Biochemist: The target is a putative HNH endonuclease from Limdunavirus, possibly a single domain of it: MIIQDFPNYSIFKDGTVVNNISGKQLKPSEDRYGYKFVGLYKNKRRFYFRVHRLLAIHFINNPQNLSYVNHKDEDKSNNSVDNLEWCTPSYNVNYGTRNIRMAQTQGHSIKAFKNGIFVGSFYSERKCARELNIDPSHVSKAVRGLQKTAGGYTFEYDI

The starting binder is a nanobody, numbered sequentially along its chain: QVQLVESGGGLVQAGDSLRLSCAASGRTSDLNAMAWFRQAPGKEREFVAAIERFFGGTYYADSVRGRFTISKDNAKNTVNLRMNSLKSEDTAIYYCAAQDGRSYFGGGYEDDYNYWGQGTQVTVSS

Predicted structure:
Amino acid sequence: MIIQDFPNYSIFKDGTVVNNISGKQLKPSEDRYGYKFVGLYKNKRRFYFRVHRLLAIHFINNPQNLSYVNHKDEDKSNNSVDNLEWCTPSYNVNYGTRNIRMAQTQGHSIKAFKNGIFVGSFYSERKCARELNIDPSHVSKAVRGLQKTAGGYTFEYDI
Amino acid sequence: QVQLVESGGGLVQAGDSLRLSCAASGRTSDLNAMAWFRQAPGKEREFVAAIERFFGGTYYADSVRGRFTISKDNAKNTVNLRMNSLKSEDTAIYYCAAQDGRSYFGGGYEDDYNYWGQGTQVTVSS
Repeated sequence: MIIQDFPNYSIFKDGTVVNNISGKQLKPSEDRYGYKFVGLYKNKRRFYFRVHRLLAIHFINNPQNLSYVNHKDEDKSNNSVDNLEWCTPSYNVNYGTRNIRMAQTQGHSIKAFKNGIFVGSFYSERKCARELNIDPSHVSKAVRGLQKTAGGYTFEYDI
Repeated sequence: QVQLVESGGGLVQAGDSLRLSCAASGRTSDLNAMAWFRQAPGKEREFVAAIERFFGGTYYADSVRGRFTISKDNAKNTVNLRMNSLKSEDTAIYYCAAQDGRSYFGGGYEDDYNYWGQGTQVTVSS
């Protein structure tokens, strides 16, 4: 698809951007937040665009005029149309593992160990129980020290 | 290099309409986007609306969509925010922001806006 307002460039659903004059594929740079971006020229001026936003603008309907574009797999380098969606800032902030970071700033995360080996960190007892497939009440008791283990795991607060 | 001056704030009743204006002066030929952000007392500053130079790019926060309209008068370098059906939760200081050509295009990403006005107070009483 030819990029609107930039007829010398095309964008494809896999996130590749091509200069139509030279036939060469642009190599994206990365900004300080990890987003891939390209520079497009028009009238001797260079304009910088994040690849995921270019894709969403050209291939994904936005009838609600939402302002953010989310990577469904949380990999900012995976710029394919199937991996992108328009969203709100609140949705973007709370998506996936971002909830883990918010829980850590507001309370305690829980580390799980099996046979002394770190298995994972979870932002709540309920999340921990779900991921490890353990009865939530047993996780709660083990975390509080009311029993030694739950499901063969030990736990500690991650402060 | 670019100065932004907001106007049009004030005290209104719930359900009223209000029109904010933001005049840009200085090196305005380089601007890629203009936007409105707002900050209610005790809250983080949040995105309201943006208008971008390319792709017909207008974007809105979910809380204002359908009620607010952003528009730009390129001849006057002025961006306007028409606010309809105002609610008490719309009470805030409203900031105009602008993005020049040295930044990435970003609809609601506050960090991509280089220039900021001093803000105008909007108060909506019930």

Where does it sit?

Structural biologist: Every structure and binding effect here is computed, not measured. The binder's CDR2 meets a largely hydrophobic target patch around Phe6, Phe47, Phe49 and Ile57. Its CDR3 lies by the target's Tyr48 and Arg50, and its framework by Gln64, Asn65 and Ser67.

Biochemist: What about Ser29 to Trp, Glu52 to Trp and Gly107 to Asn, one in each CDR?

Structural biologist: Ser29's backbone hydrogen-bonds to target Arg45, Glu52 grazes target Arg53, and Gly107 grazes target Arg53 and Ser67. Computed binding goes down. Trp52 and Asn107 pack against target Arg53 and Tyr68 respectively, but the Arg45 bond and some framework packing disappear. No swap can be blamed individually.

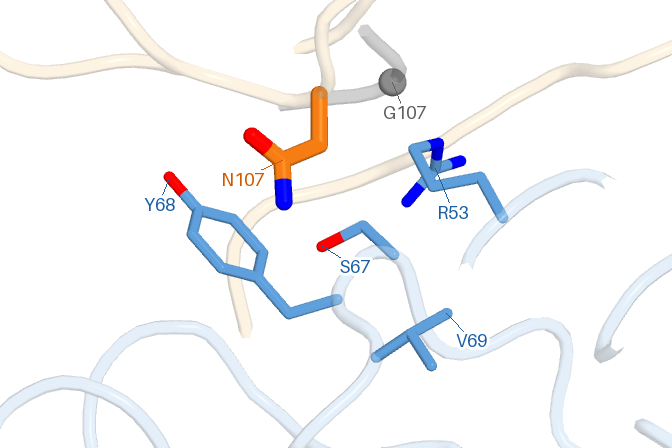
Gly107 to Asn near target Arg53, Ser67 and Tyr68, with the old side chain gray, the new orange and target residues blue. In every panel, a dashed line is a polar contact in that particular model; only those that persist from model to model count as bonds in the text.

Biochemist: And Gly106 to Phe in CDR3?

Structural biologist: The glycine brushes target Arg50 and Arg53. This mutant comes out behind in the prediction. The ring finds no steady partner, the pose shifts, and framework contacts with target Gln64, Asn65 and Ser67 are lost. The loop may need glycine's smallness or flexibility.

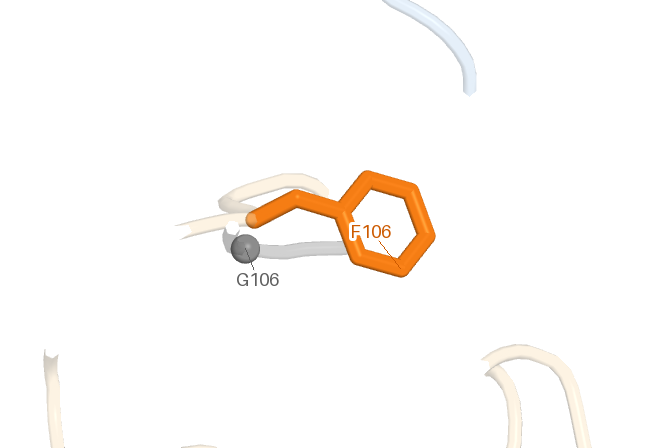
Gly106 to Phe, with the old binder overlaid on the new pose and no target residue in range.

Biochemist: Phe54 to Tyr, Phe105 to Ala and Tyr109 to Val?

Structural biologist: On the target, CDR2's Phe54 touches Asp5, Phe6, Phe47 and Phe49. In CDR3, Phe105 touches target Phe47 and Phe49 and pairs backbones with Tyr48, while Tyr109 rests on target Tyr68. Predicted affinity decreases. The pose moves, Tyr54 loses target Phe49, and neither smaller residue holds on. Lost aromatic packing is a plausible cause.

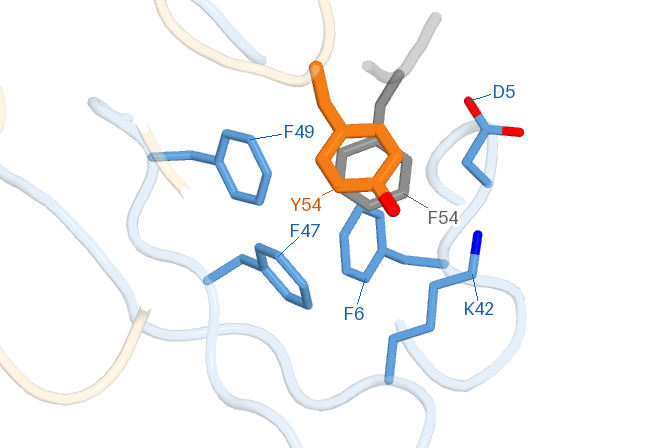
Phe54 to Tyr beside target Phe6, Phe47 and Phe49.

Biochemist: Gly57 to Gln in CDR2, with Ser103 to Gln and Tyr104 to Leu in CDR3?

Structural biologist: Gly57 has no stable contact, Ser103 skims target Tyr48, and Tyr104 lies against target Asp31, Phe37, Tyr48 and Arg50. The combination is predicted to be advantageous and becomes the running best. In a shifted pose, Gln57 hydrogen-bonds to target Arg53 and packs against target Ile57. Leu104 trades target Asp31 for Phe49, while Gln103 still only skims. Better hydrophobic fit and new polar contacts may both contribute.

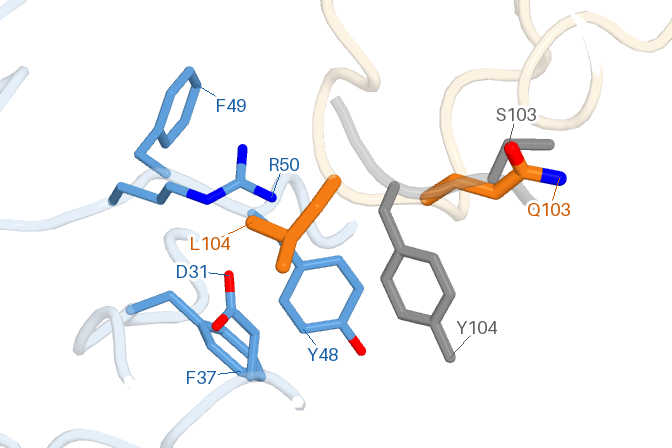
Tyr104 to Leu and Ser103 to Gln near target Phe37, Tyr48 and Phe49, with the old binder overlaid on the new pose.

Biochemist: What does Asp111 to Glu do in CDR3?

Structural biologist: In the running best, Asp111 has no lasting target contact. The swap is predicted to be tolerated, without displacing that design. Glutamate finds no partner either.

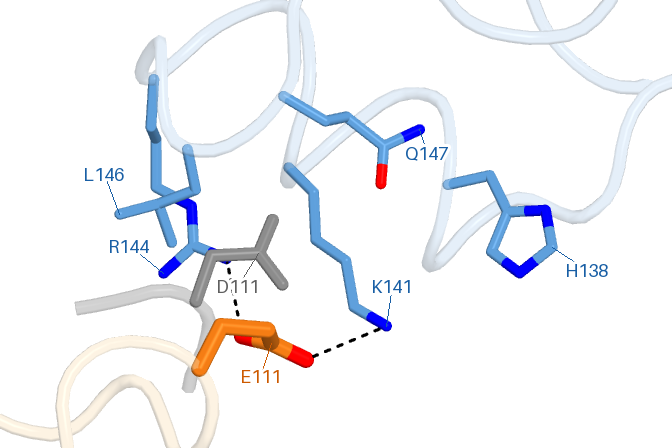
Asp111 to Glu near target His138, Lys141 and Arg144.

Biochemist: Phe55 to Leu in CDR2?

Structural biologist: That ring nestles among target Ile3, Gln4, Phe6, Phe49, Leu54, Ile57 and His58. Computed binding goes down. Leucine gains a backbone hydrogen bond to target Asp5 but loses Ile3, Phe6, Leu54 and His58, so it probably underfills the pocket.

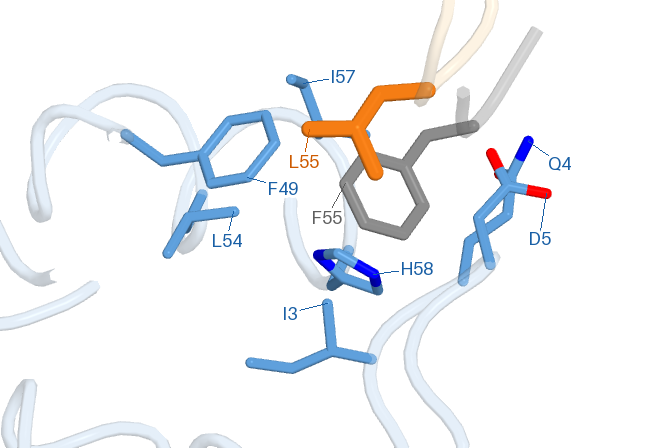
Phe55 to Leu among target Ile3, Phe49, Leu54 and Ile57.

Biochemist: Gln57 to Val?

Structural biologist: Glutamine bonds to target Arg53 and leans on target Ile57. The swap is predicted to be damaging. Valine keeps the packing but cannot make that hydrogen bond, and binder Glu52 loses its salt bridge to the same arginine. A longer, polar side chain seems to suit this spot.

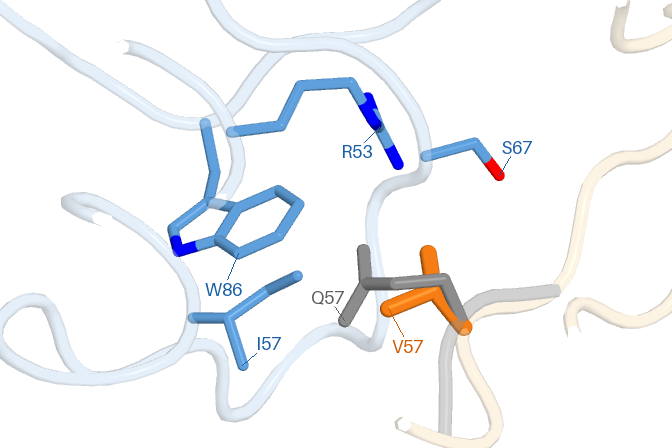
Gln57 to Val near target Arg53 and Ile57, with the old binder overlaid on the new pose.

Biochemist: Asp111 to Asn?

Structural biologist: The aspartate is unpartnered, and predicted affinity holds about level. Asparagine is equally idle, suggesting the negative charge is dispensable. The running best stays.

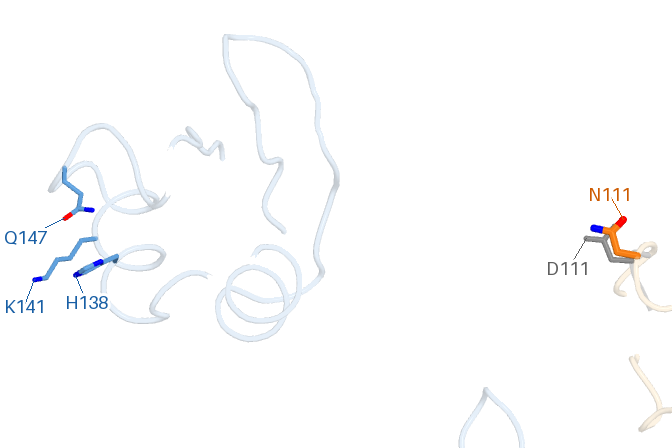
Asp111 to Asn near target His138, Lys141 and Gln147.

Biochemist: Tyr59 to Gly in CDR2?

Structural biologist: The tyrosine hydrogen-bonds to target Arg53 and packs against it, Ser67 and Tyr68. Predicted affinity decreases. Glycine merely grazes target Ser67, the pose shifts, and binder residues 57 and 58 lose hydrogen bonds. The ring probably braces this stretch.

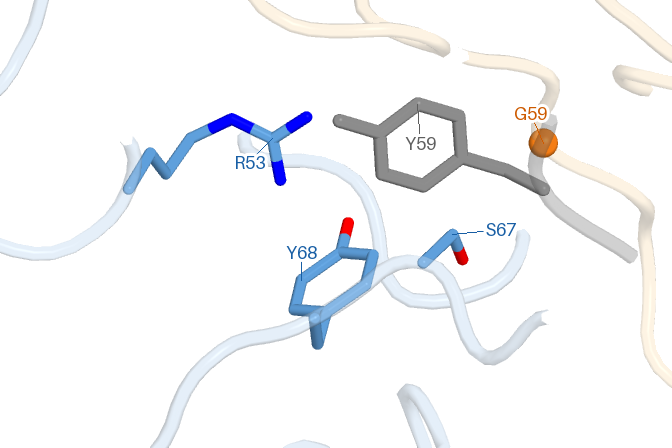
Tyr59 to Gly beside target Arg53, Ser67 and Tyr68.

Biochemist: Asp112 to Gly in CDR3?

Structural biologist: Its starting salt bridge to target Arg50 is already absent in the running best. Computed binding is essentially unchanged, so that design stays. Glycine makes no steady contact either.

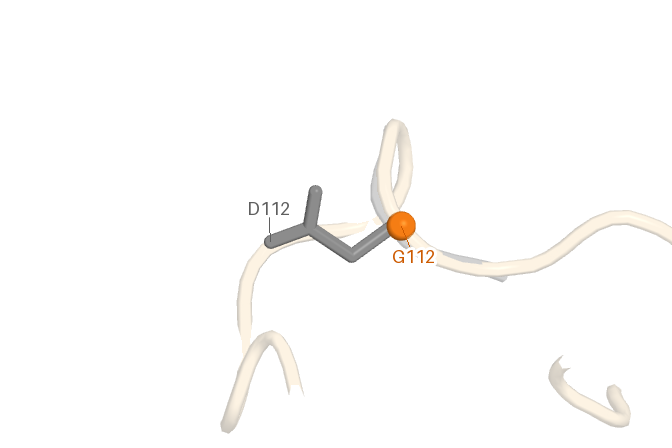
Asp112 to Gly, with no target residue close enough to draw.

Biochemist: Phe54 to Tyr, Thr58 to Ile and Asp111 to Arg?

Structural biologist: Phe54 now touches target Lys42 alongside its original partners, Thr58's backbone bonds to target Ser67, and Asp111 is free. This mutant comes out far behind in the prediction. Tyr54 and Ile58 keep those contacts, and Arg111 reaches another target patch, forming a salt bridge with Glu125. The contacts don't explain the drop.

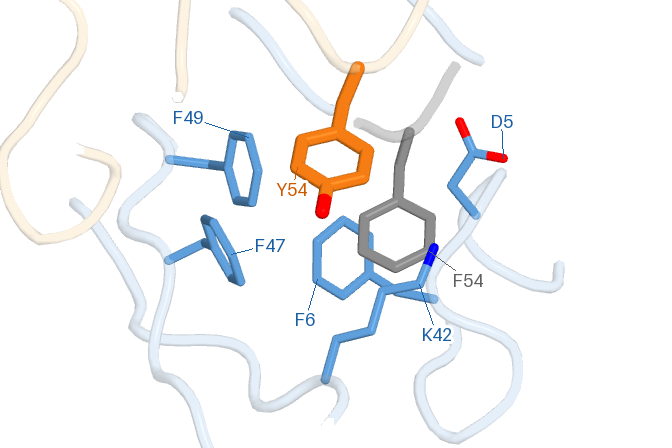
Phe54 to Tyr among target Asp5, Phe6, Lys42, Phe47 and Phe49.

Biochemist: Asp30 to Asn in CDR1, with Phe54 to Met and Tyr59 to Lys?

Structural biologist: Asp30 forms a salt bridge with target Arg45, Phe54 covers the aromatic patch, and Tyr59 holds target Arg53. Computed binding goes down sharply, and no reliable pose emerges. Removing a charge pair and both rings together may be too much.

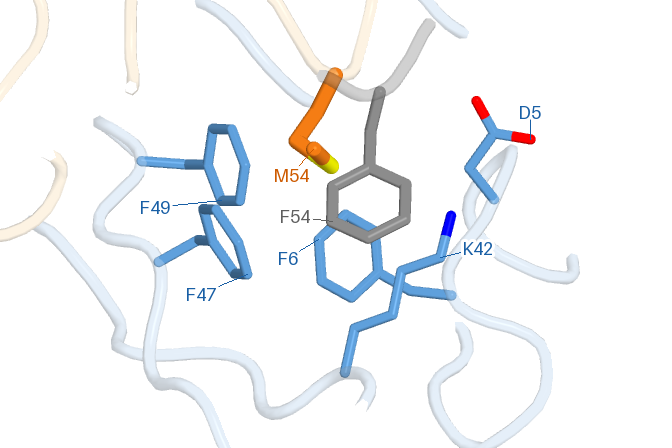
Phe54 to Met with target Phe6, Phe47 and Phe49.

Biochemist: Phe54 to Gly, Tyr109 to Phe and Asp111 to Asn?

Structural biologist: Of these, only Phe54 steadily touches the target in the running best, at the aromatic patch. The set is predicted to be severely damaging, and the binder's placement becomes uncertain. Asn111 alone is tolerated in the prediction, so I suspect the missing ring at 54, though it isn't isolated.

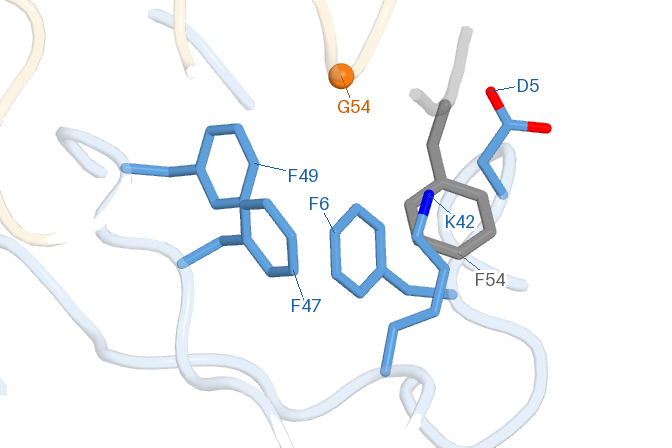
Phe54 to Gly with target Phe6, Phe47 and Phe49.

Biochemist: Gly56 to Thr in CDR2?

Structural biologist: This glycine has no regular partner. Predicted affinity increases, making this the running best. Threonine hydrogen-bonds to target Gln4, probably anchoring the loop. As the pose shifts, binder Phe55 and Thr58 regain backbone bonds to target Asp5 and Asn65, though Gln57 lets go of target Arg53.

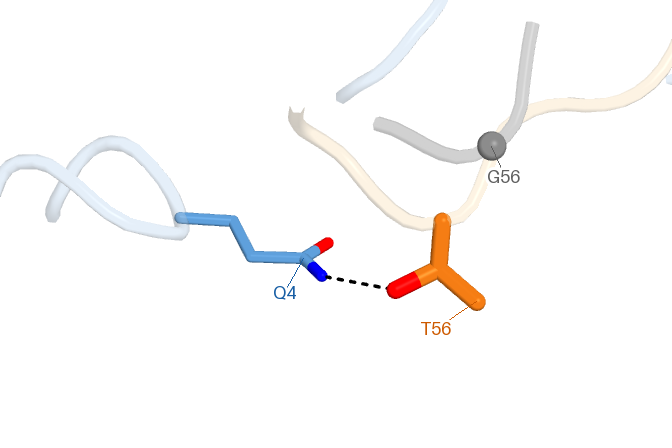
Gly56 to Thr beside target Gln4.

Biochemist: And Gly106 to Phe on this background?

Structural biologist: Here the glycine skims target Arg50, Arg53, Ser67 and Tyr68. The mutant comes out behind in the prediction. The ring only brushes target Arg53, while binder Leu104 loses packing on target Asp31, Phe49 and Arg50. Bulk here seems to disturb other contacts.

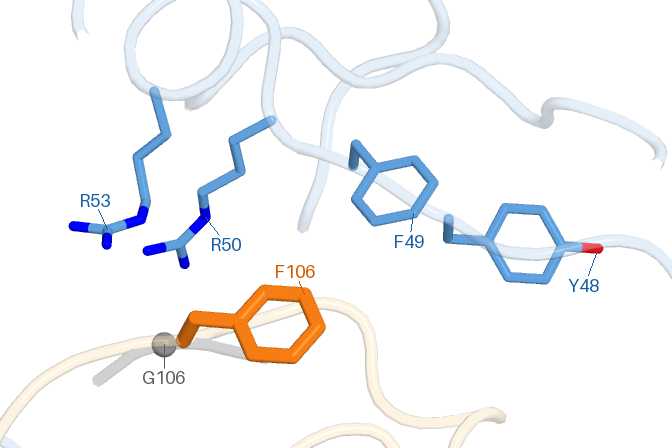
Gly106 to Phe near target Tyr48, Phe49, Arg50 and Arg53.

Biochemist: Phe54 to Leu?

Structural biologist: The ring spans target Asp5, Phe6, Lys42, Phe47 and Phe49. Predicted affinity decreases steeply. Leucine keeps the phenylalanines but loses Asp5 and Lys42, and the binder's neighboring bonds to target Gln4, Asp5 and Arg53 vanish, although binder Phe105 gains contacts. Hydrophobicity alone seems insufficient; the ring's shape may position CDR2.

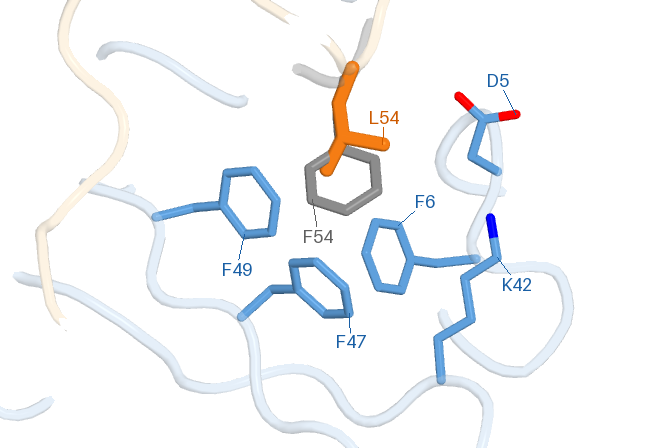
Phe54 to Leu among target Asp5, Phe6, Lys42, Phe47 and Phe49.

Biochemist: Leu31 to Phe in CDR1?

Structural biologist: Leu31 has no steady hold on the target. Computed binding goes up, and this becomes the running best. Phe31 makes no steady contact either, and binder Gly108 loses a backbone bond to target Tyr68, so the contacts leave the gain unexplained.

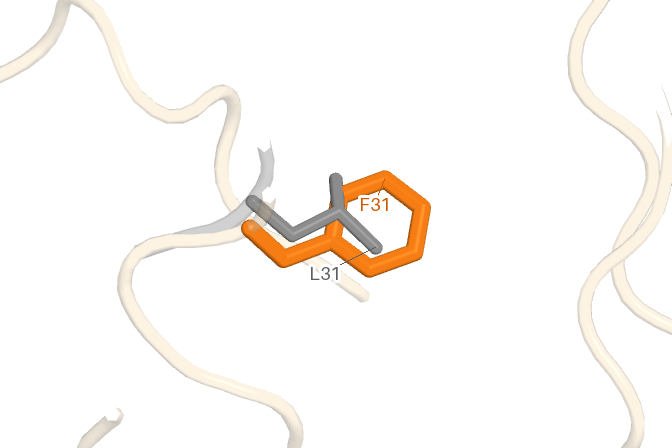
Leu31 to Phe, with the old binder overlaid on the new pose and no target residue in range.

Biochemist: Which design is best overall?

Structural biologist: That one, far ahead of the start in the prediction and with a confidently modelled interface. It carries Phe31, Thr56, Gln57, Gln103 and Leu104: QVQLVESGGGLVQAGDSLRLSCAASGRTSDFNAMAWFRQAPGKEREFVAAIERFFTQTYYADSVRGRFTISKDNAKNTVNLRMNSLKSEDTAIYYCAAQDGRQLFGGGYEDDYNYWGQGTQVTVSS

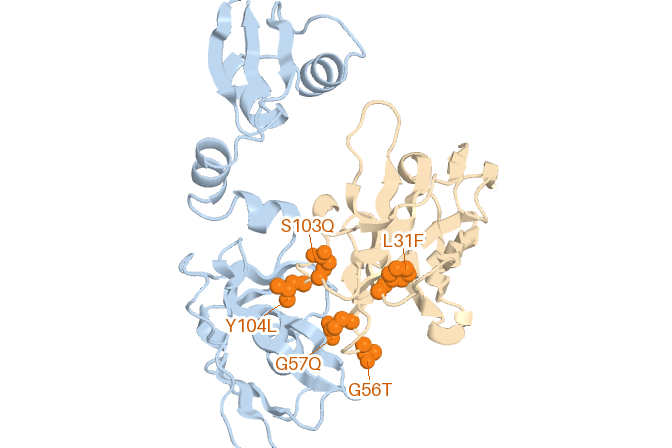
The final complex, target pale blue and binder pale orange, with changed side chains as orange spheres.

Biochemist: So what does this target want?

Structural biologist: The predictions favor phenylalanines at binder positions 54 and 55 to fill the hydrophobic patch, and tyrosine at 59 beside target Arg53. They favor threonine at 56, bonding to target Gln4, and glutamine over valine at 57. Binder Leu104 fits against target Phe37, Tyr48 and Phe49, while Asp30 and Glu52 pair with target arginines, though none is changed alone. Binder Phe31 is favored for unclear reasons, and positions 111 and 112 accept the modest swaps tried singly. The predictions argue against shrinking the CDR2 aromatics or replacing Gly106 with a bulky ring.